# Designing a minibinder against a DUF3006 protein

The target is a DUF3006 domain-containing protein from Bacillaceae.

Target sequence: MRILGCIDRIVDQQNAVIVIEQLKKEITVPILSLPQGSKEGSWLTFELTNQKAGNFKLQSEITFEKNKVIEEKLDQLRAKRTTSKFQRNTN

Starting binder: QEEIYEKVIRLEPGSGPDPGESFATRFYRFLAMNDLTDLNAPFKEASIEIRTPSGIERFEGSFSAEDVLRALLRAPRPEEAIIRLRR

This is the structural model for those sequences.
Amino acid sequence: MRILGCIDRIVDQQNAVIVIEQLKKEITVPILSLPQGSKEGSWLTFELTNQKAGNFKLQSEITFEKNKVIEEKLDQLRAKRTTSKFQRNTN
Amino acid sequence: QEEIYEKVIRLEPGSGPDPGESFATRFYRFLAMNDLTDLNAPFKEASIEIRTPSGIERFEGSFSAEDVLRALLRAPRPEEAIIRLRR
Repeated sequence: MRILGCIDRIVDQQNAVIVIEQLKKEITVPILSLPQGSKEGSWLTFELTNQKAGNFKLQSEITFEKNKVIEEKLDQLRAKRTTSKFQRNTN
Repeated sequence: QEEIYEKVIRLEPGSGPDPGESFATRFYRFLAMNDLTDLNAPFKEASIEIRTPSGIERFEGSFSAEDVLRALLRAPRPEEAIIRLRR
């Protein structure tokens, strides 16, 4: 059974908190159990059996697409802030 | 029922030469993971504390998620942000 989750944060450089949206749950796992390159914002799949998570795999395509959507939304916000660069106002 | 959300964002030491994602990106992902994507709806209460090299900015009020995102986008080189939201 494959579970999709995203690393929400790294604690004390030792543990990763992974959010599982489908289950509305968080799990905490040692960083050493995660694939090399795992960091906050990395999407990964894993197997959850008897309350233990294993077989983690990074999902680089999912991570890229999720980040692309985020950046598009932030660019829209930035465009609204920069309506004129010739005005000397504090924004 | 009231829902309370908290996100602490810090620069991670030892993350290598890539400084990683902006605080705004990291907060947006948090919003998406918690189904808080209606960016214009004000929270009943919202507080944000942003630390930068030049000091600490604090805001409290009935802010929307967009208001918080704009504060994060405005902050130069943020080092830490503590965000608390009540829906």

Every structure and binding outcome here is a computed prediction, with no measurement behind it.

## Round 1: E60S

Binder E60, on strand 3, has no stable contact with the target. Does serine there make a difference?

Little change is expected, so the starting design remains the reference, the best so far. S60 hydrogen-bonds to target N89, apparently to little effect.

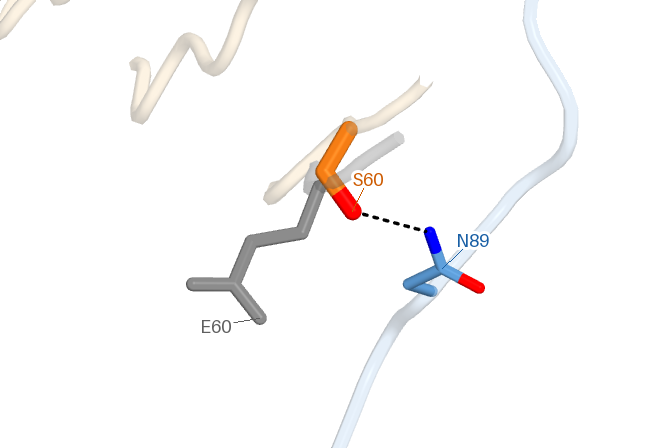
E60S beside target N89, with the old side chain gray, the new one orange and the target blue. These views use one predicted model apiece and draw its polar contacts as dashes; the text follows the consensus of the predictions, so the two can differ.

## Round 2: R29D

On binder helix 1, R29 rests against target G41 and hydrogen-bonds to N67. What does reversing its charge do?

This mutation is expected to hurt badly. No reliable binding pose emerges, perhaps because nearby target E40 repels the aspartate.

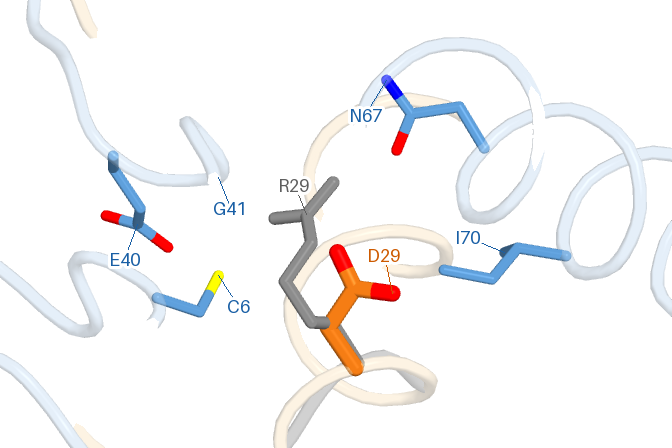
R29D overlaid on the reference pose, with target C6, E40, G41, N67 and I70.

## Round 3: M33K and L69I

Binder M33, on helix 1, meets target C6, D8 and V19, while helix 2's L69 touches target L77. How do lysine and isoleucine fare?

Together they are expected to hurt greatly, and the binder cannot be placed with confidence. A charge may suit target C6 and V19 poorly, though either mutation could be responsible.

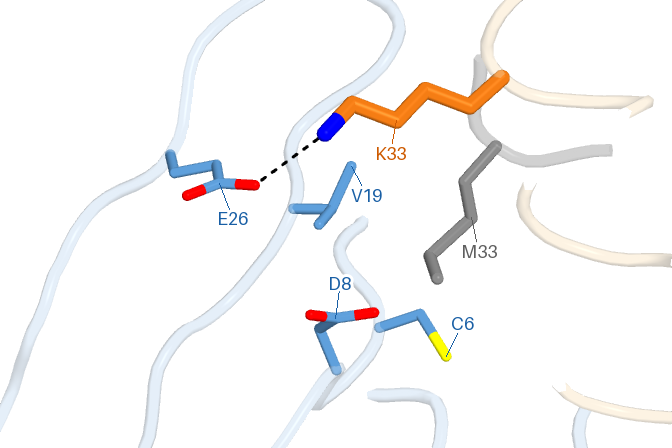
M33K with target C6, D8, V19 and E26.

## Round 4: E21R

Binder E21, on helix 1, hydrogen-bonds to target N67. What if it becomes arginine?

E21R is expected to help and enters the reference. The pose shifts, and R21 lies against target L74, hydrogen-bonds to E71's backbone and forms a salt bridge with D75. These gains plausibly outweigh repulsion from target R78.

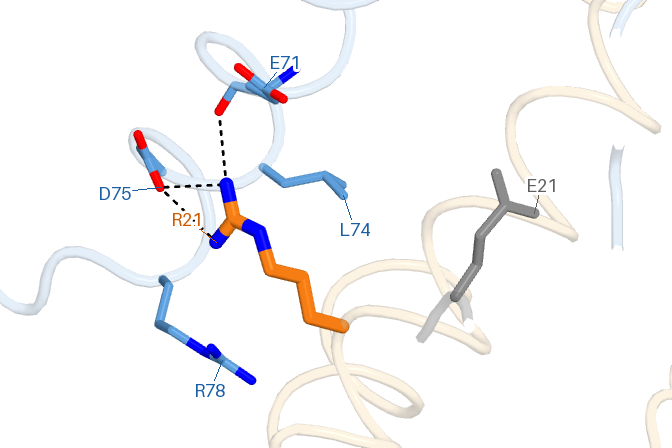
E21R with target E71, L74, D75 and R78, the old binder overlaid on the new pose.

## Round 5: S22A and L69P

Binder S22, on helix 1, grazes target E40, and binder L69 leans on target L77. Can alanine and proline take their places?

The pair is expected to hurt severely. Both contacts persist, but binder L73 loses its hold on target L74 and R78. Proline, lacking a backbone amide hydrogen, may distort helix 2, although its effect is not isolated.

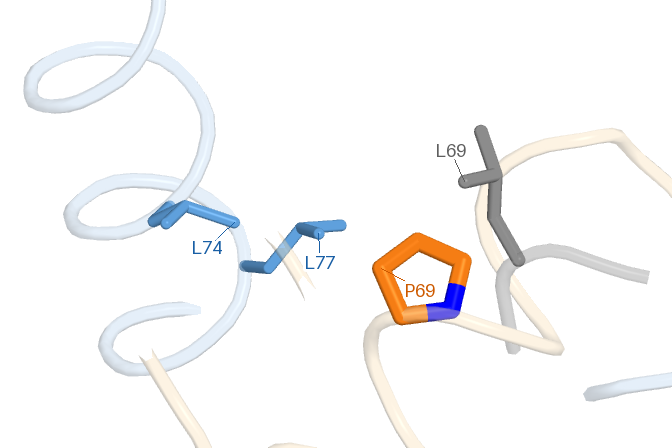
L69P with target L74 and L77.

## Round 6: L39N and E66K

Binder loop residue L39 touches target K73, while helix 2's E66 pairs with that lysine and contacts target L77. What follows from asparagine and lysine?

Predicted binding stays about level, and neither mutation is kept. Both positions lose target K73, though K66 still meets target L77. The K73 contacts may be dispensable.

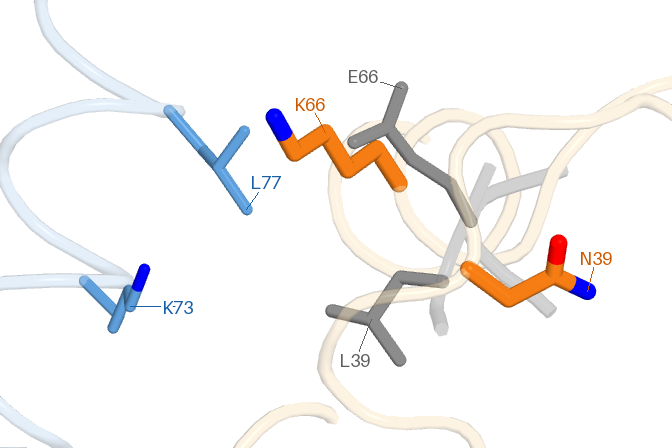
E66K and L39N with target K73 and L77.

## Round 7: S22G and L73T

Binder S22 brushes target E40. On helix 2, L73 nestles among target L74, L77 and R78, its backbone hydrogen-bonding to R78. What happens when both side chains shrink?

This is expected to hurt. G22 has no lasting contact, and T73 keeps the hydrogen bond but packs only against target L74. Lost nonpolar contact or glycine's flexibility could explain it.

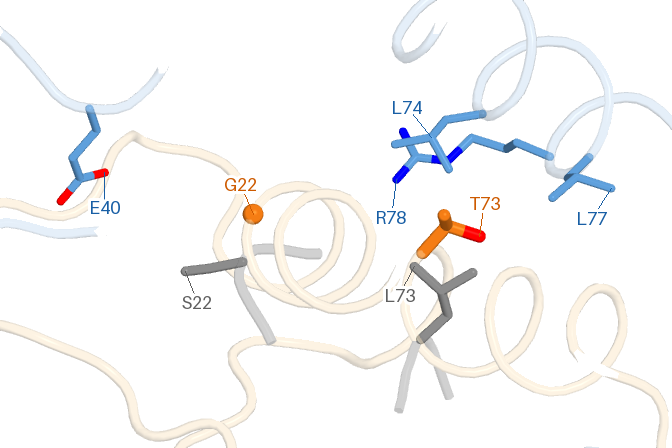
L73T and S22G with target E40, L74, L77 and R78.

## Round 8: M33R and L73R

Binder M33 now lies against target V19, E21, K24 and K25, and binder L73 against target L74, L77 and R78. Does arginine suit these sites?

The combination is expected to hurt considerably. R33 gains a salt bridge to target D8, but R73 gives up target L74 and L77 and sits against the positive R78. Repulsion and lost packing may both contribute.

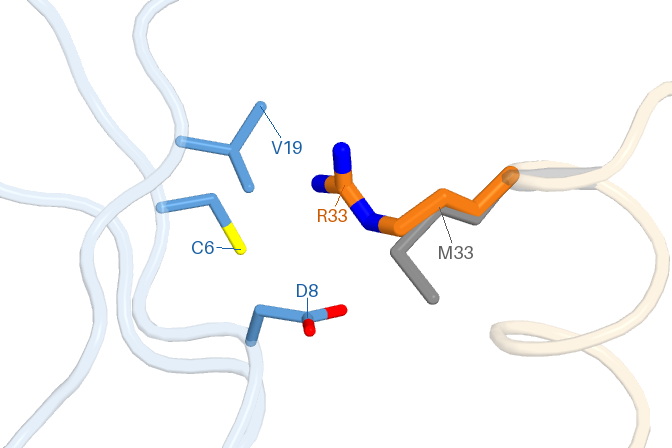
M33R with target C6, D8 and V19, the old binder overlaid on the new pose.

## Round 9: A32R and R70V

Binder A32, on helix 1, just reaches target E21, while helix 2's R70 contacts target L77. How do arginine and valine compare?

They are expected to help, and both join the reference. R32 forms a salt bridge with target E21, despite target K66 nearby, and V70 fits against target L77 and R81. The new charge pair, less positive charge beside R81, or both may account for the gain.

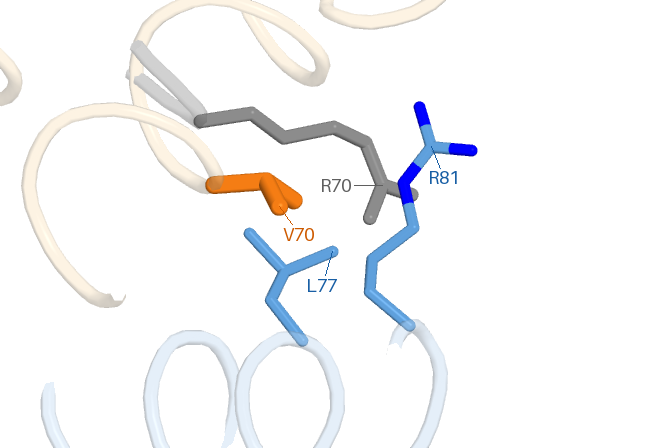
R70V with target L77 and R81.

## Round 10: R21E and R32L

Binder R21 pairs with target D75 and touches L74, while binder R32 pairs with target E21. What do glutamate and leucine bring?

These mutations are expected to hurt sharply. Binder E21 finds no stable partner, and L32 rests on target I70. Losing both salt bridges, along with binder D18's bridge to target R78, is the likely cost.

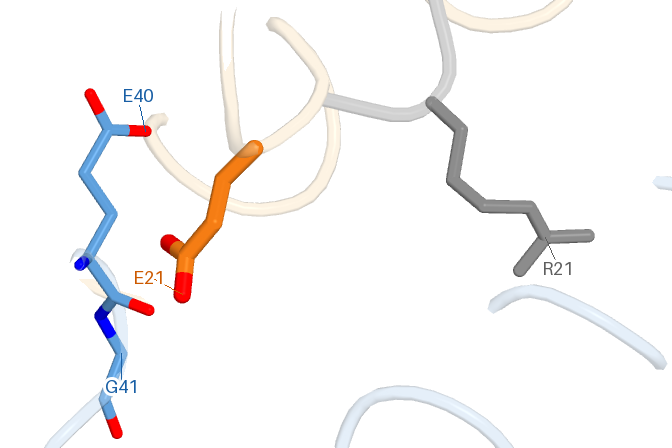
R21E with target E40 and G41, the old binder overlaid on the new pose.

## Round 11: R21E and L69K

Binder R21 engages target L74 and D75, and binder L69 covers target L77. What if glutamate at 21 comes with lysine at 69?

The pair is expected to hurt a great deal, leaving no dependable pose to inspect. Plausibly, glutamate forfeits the pairing with target D75 while lysine brings charge to a nonpolar contact.

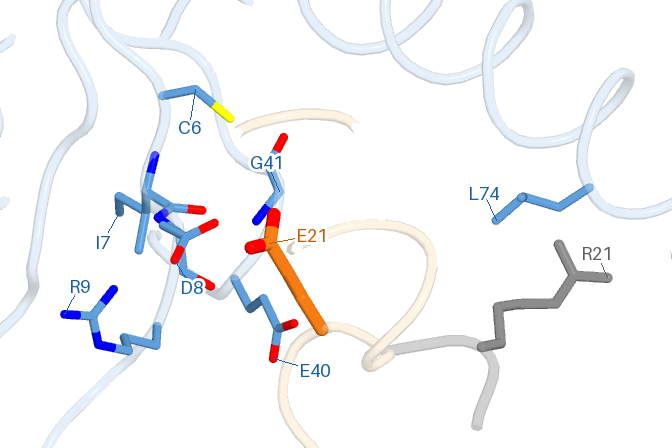
R21E overlaid on the reference pose, with target residues including D8, R9, E40 and L74.

## Round 12: E12D

Binder E12, in a loop, skims target R9, I10, V11 and D12. Does a shorter acid matter?

Shortening it is expected to hurt. The aspartate sits near target E40, suggesting repulsion between their negative charges.

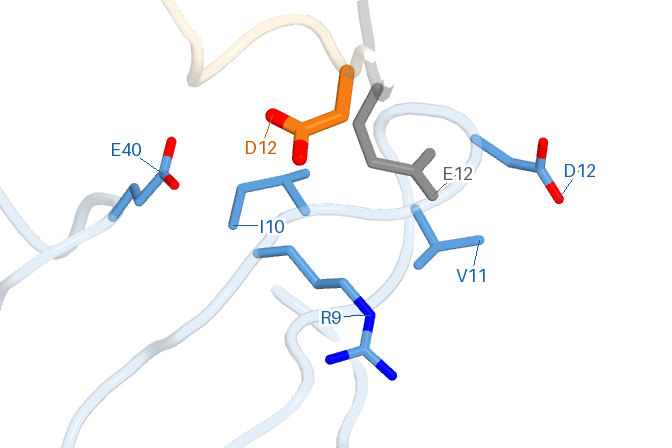
E12D with target R9, I10, V11, D12 and E40.

## Round 13: G20A and Y28I

On binder helix 1, G20 lightly contacts target R78, and Y28 rests on target I70. What comes of alanine and isoleucine?

Together they are expected to help, and the reference takes both. I28 meets target I70 and L74, while A20 still only grazes target R78. Isoleucine may fit this nonpolar surface better, and alanine may steady the helix, but their contributions cannot be separated.

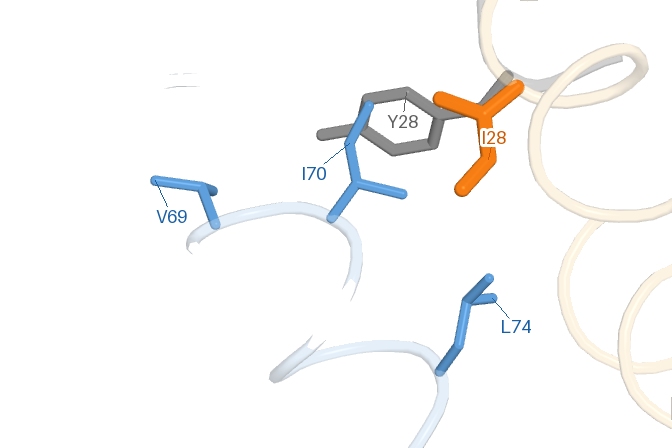
Y28I with target V69, I70 and L74.

## Round 14: A24W and F59M

Binder A24, on helix 1, touches target L74, while strand 3's F59 lies against target F86 and R88. How do tryptophan and methionine perform?

They are expected to hurt heavily. W24 spreads over target I70, K73, L74 and L77, and M59 moves to target K85. Salt bridges to target D75 and R78 disappear. Tryptophan's bulk may displace its neighbors, and losing the aromatic contact with F86 may also matter.

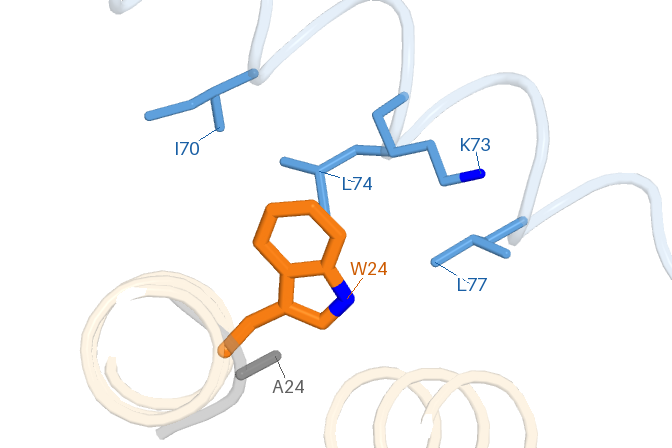
A24W with target I70, K73, L74 and L77.

## Round 15: L39Y and E66D

Binder L39 now scarcely reaches target K73, while binder E66 pairs with target K73 and K80 and touches L77. Do tyrosine and aspartate shift the balance?

The expected effect is neutral, so the reference stands. Y39 settles against target K73, and D66 keeps target K73 and L77 but loses K80. Gain and loss may cancel.

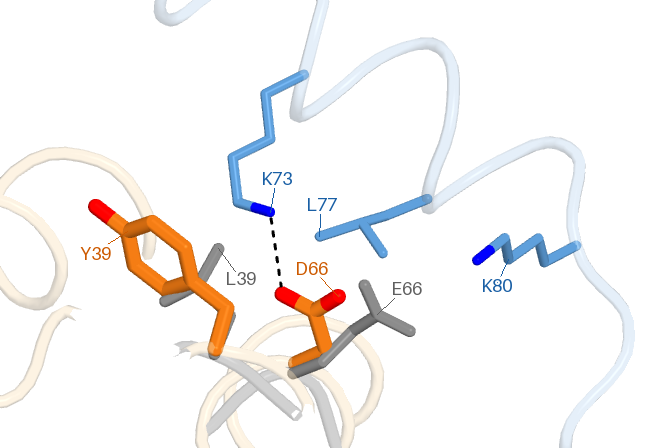
E66D and L39Y with target K73, L77 and K80.

## Round 16: T25Y and L69A

Binder T25, on helix 1, contacts target I70, and binder L69 contacts target L77. What results from enlarging one and trimming the other?

The trade is expected to hurt. Y25 lies along target I70, E71 and L74, hydrogen-bonding to E71 and N67's backbone, but A69 hardly reaches target L77. That lost packing may outweigh the additions.

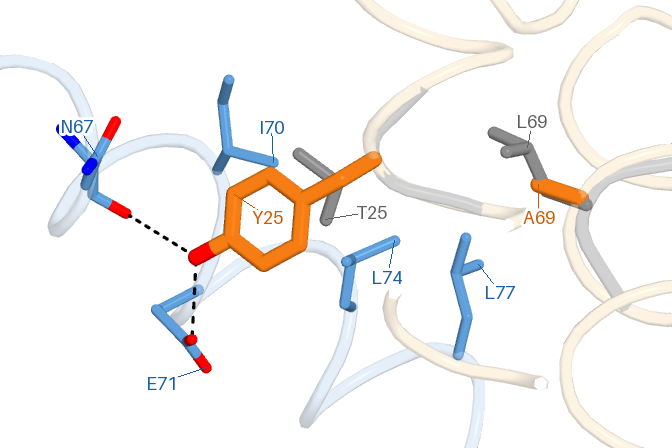
T25Y and L69A with target N67, I70, E71, L74 and L77.

## The final design

The best design carries G20A, E21R, Y28I, A32R and R70V. Together they are expected to help greatly relative to the start, and the interface is predicted with confidence.

Final binder: QEEIYEKVIRLEPGSGPDPARSFATRFIRFLRMNDLTDLNAPFKEASIEIRTPSGIERFEGSFSAEDVLVALLRAPRPEEAIIRLRR

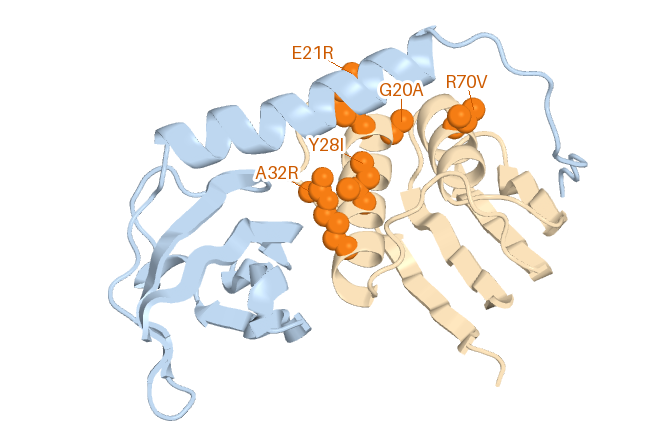
The final complex, with the target pale blue, the binder pale orange and mutated side chains as orange spheres.

## What this target wants

The predictions favor aliphatic side chains against the target's helical I70, L74 and L77, supplied by binder A24, I28, L69, V70 and L73. Around them, they favor arginine at binder positions 21, 29 and 32, which pair with target D75, D8 and E21 respectively. Binder M33 covers target V19, and aromatic F59 meets target F86.

The predictions disfavor acids at binder positions 21 and 29, and aspartate at 12. Less certainly, since these mutations come in pairs, they argue against bulk at 24, positive charge at 33, and replacing L69 or L73. Extra contacts alone do not ensure better predicted binding.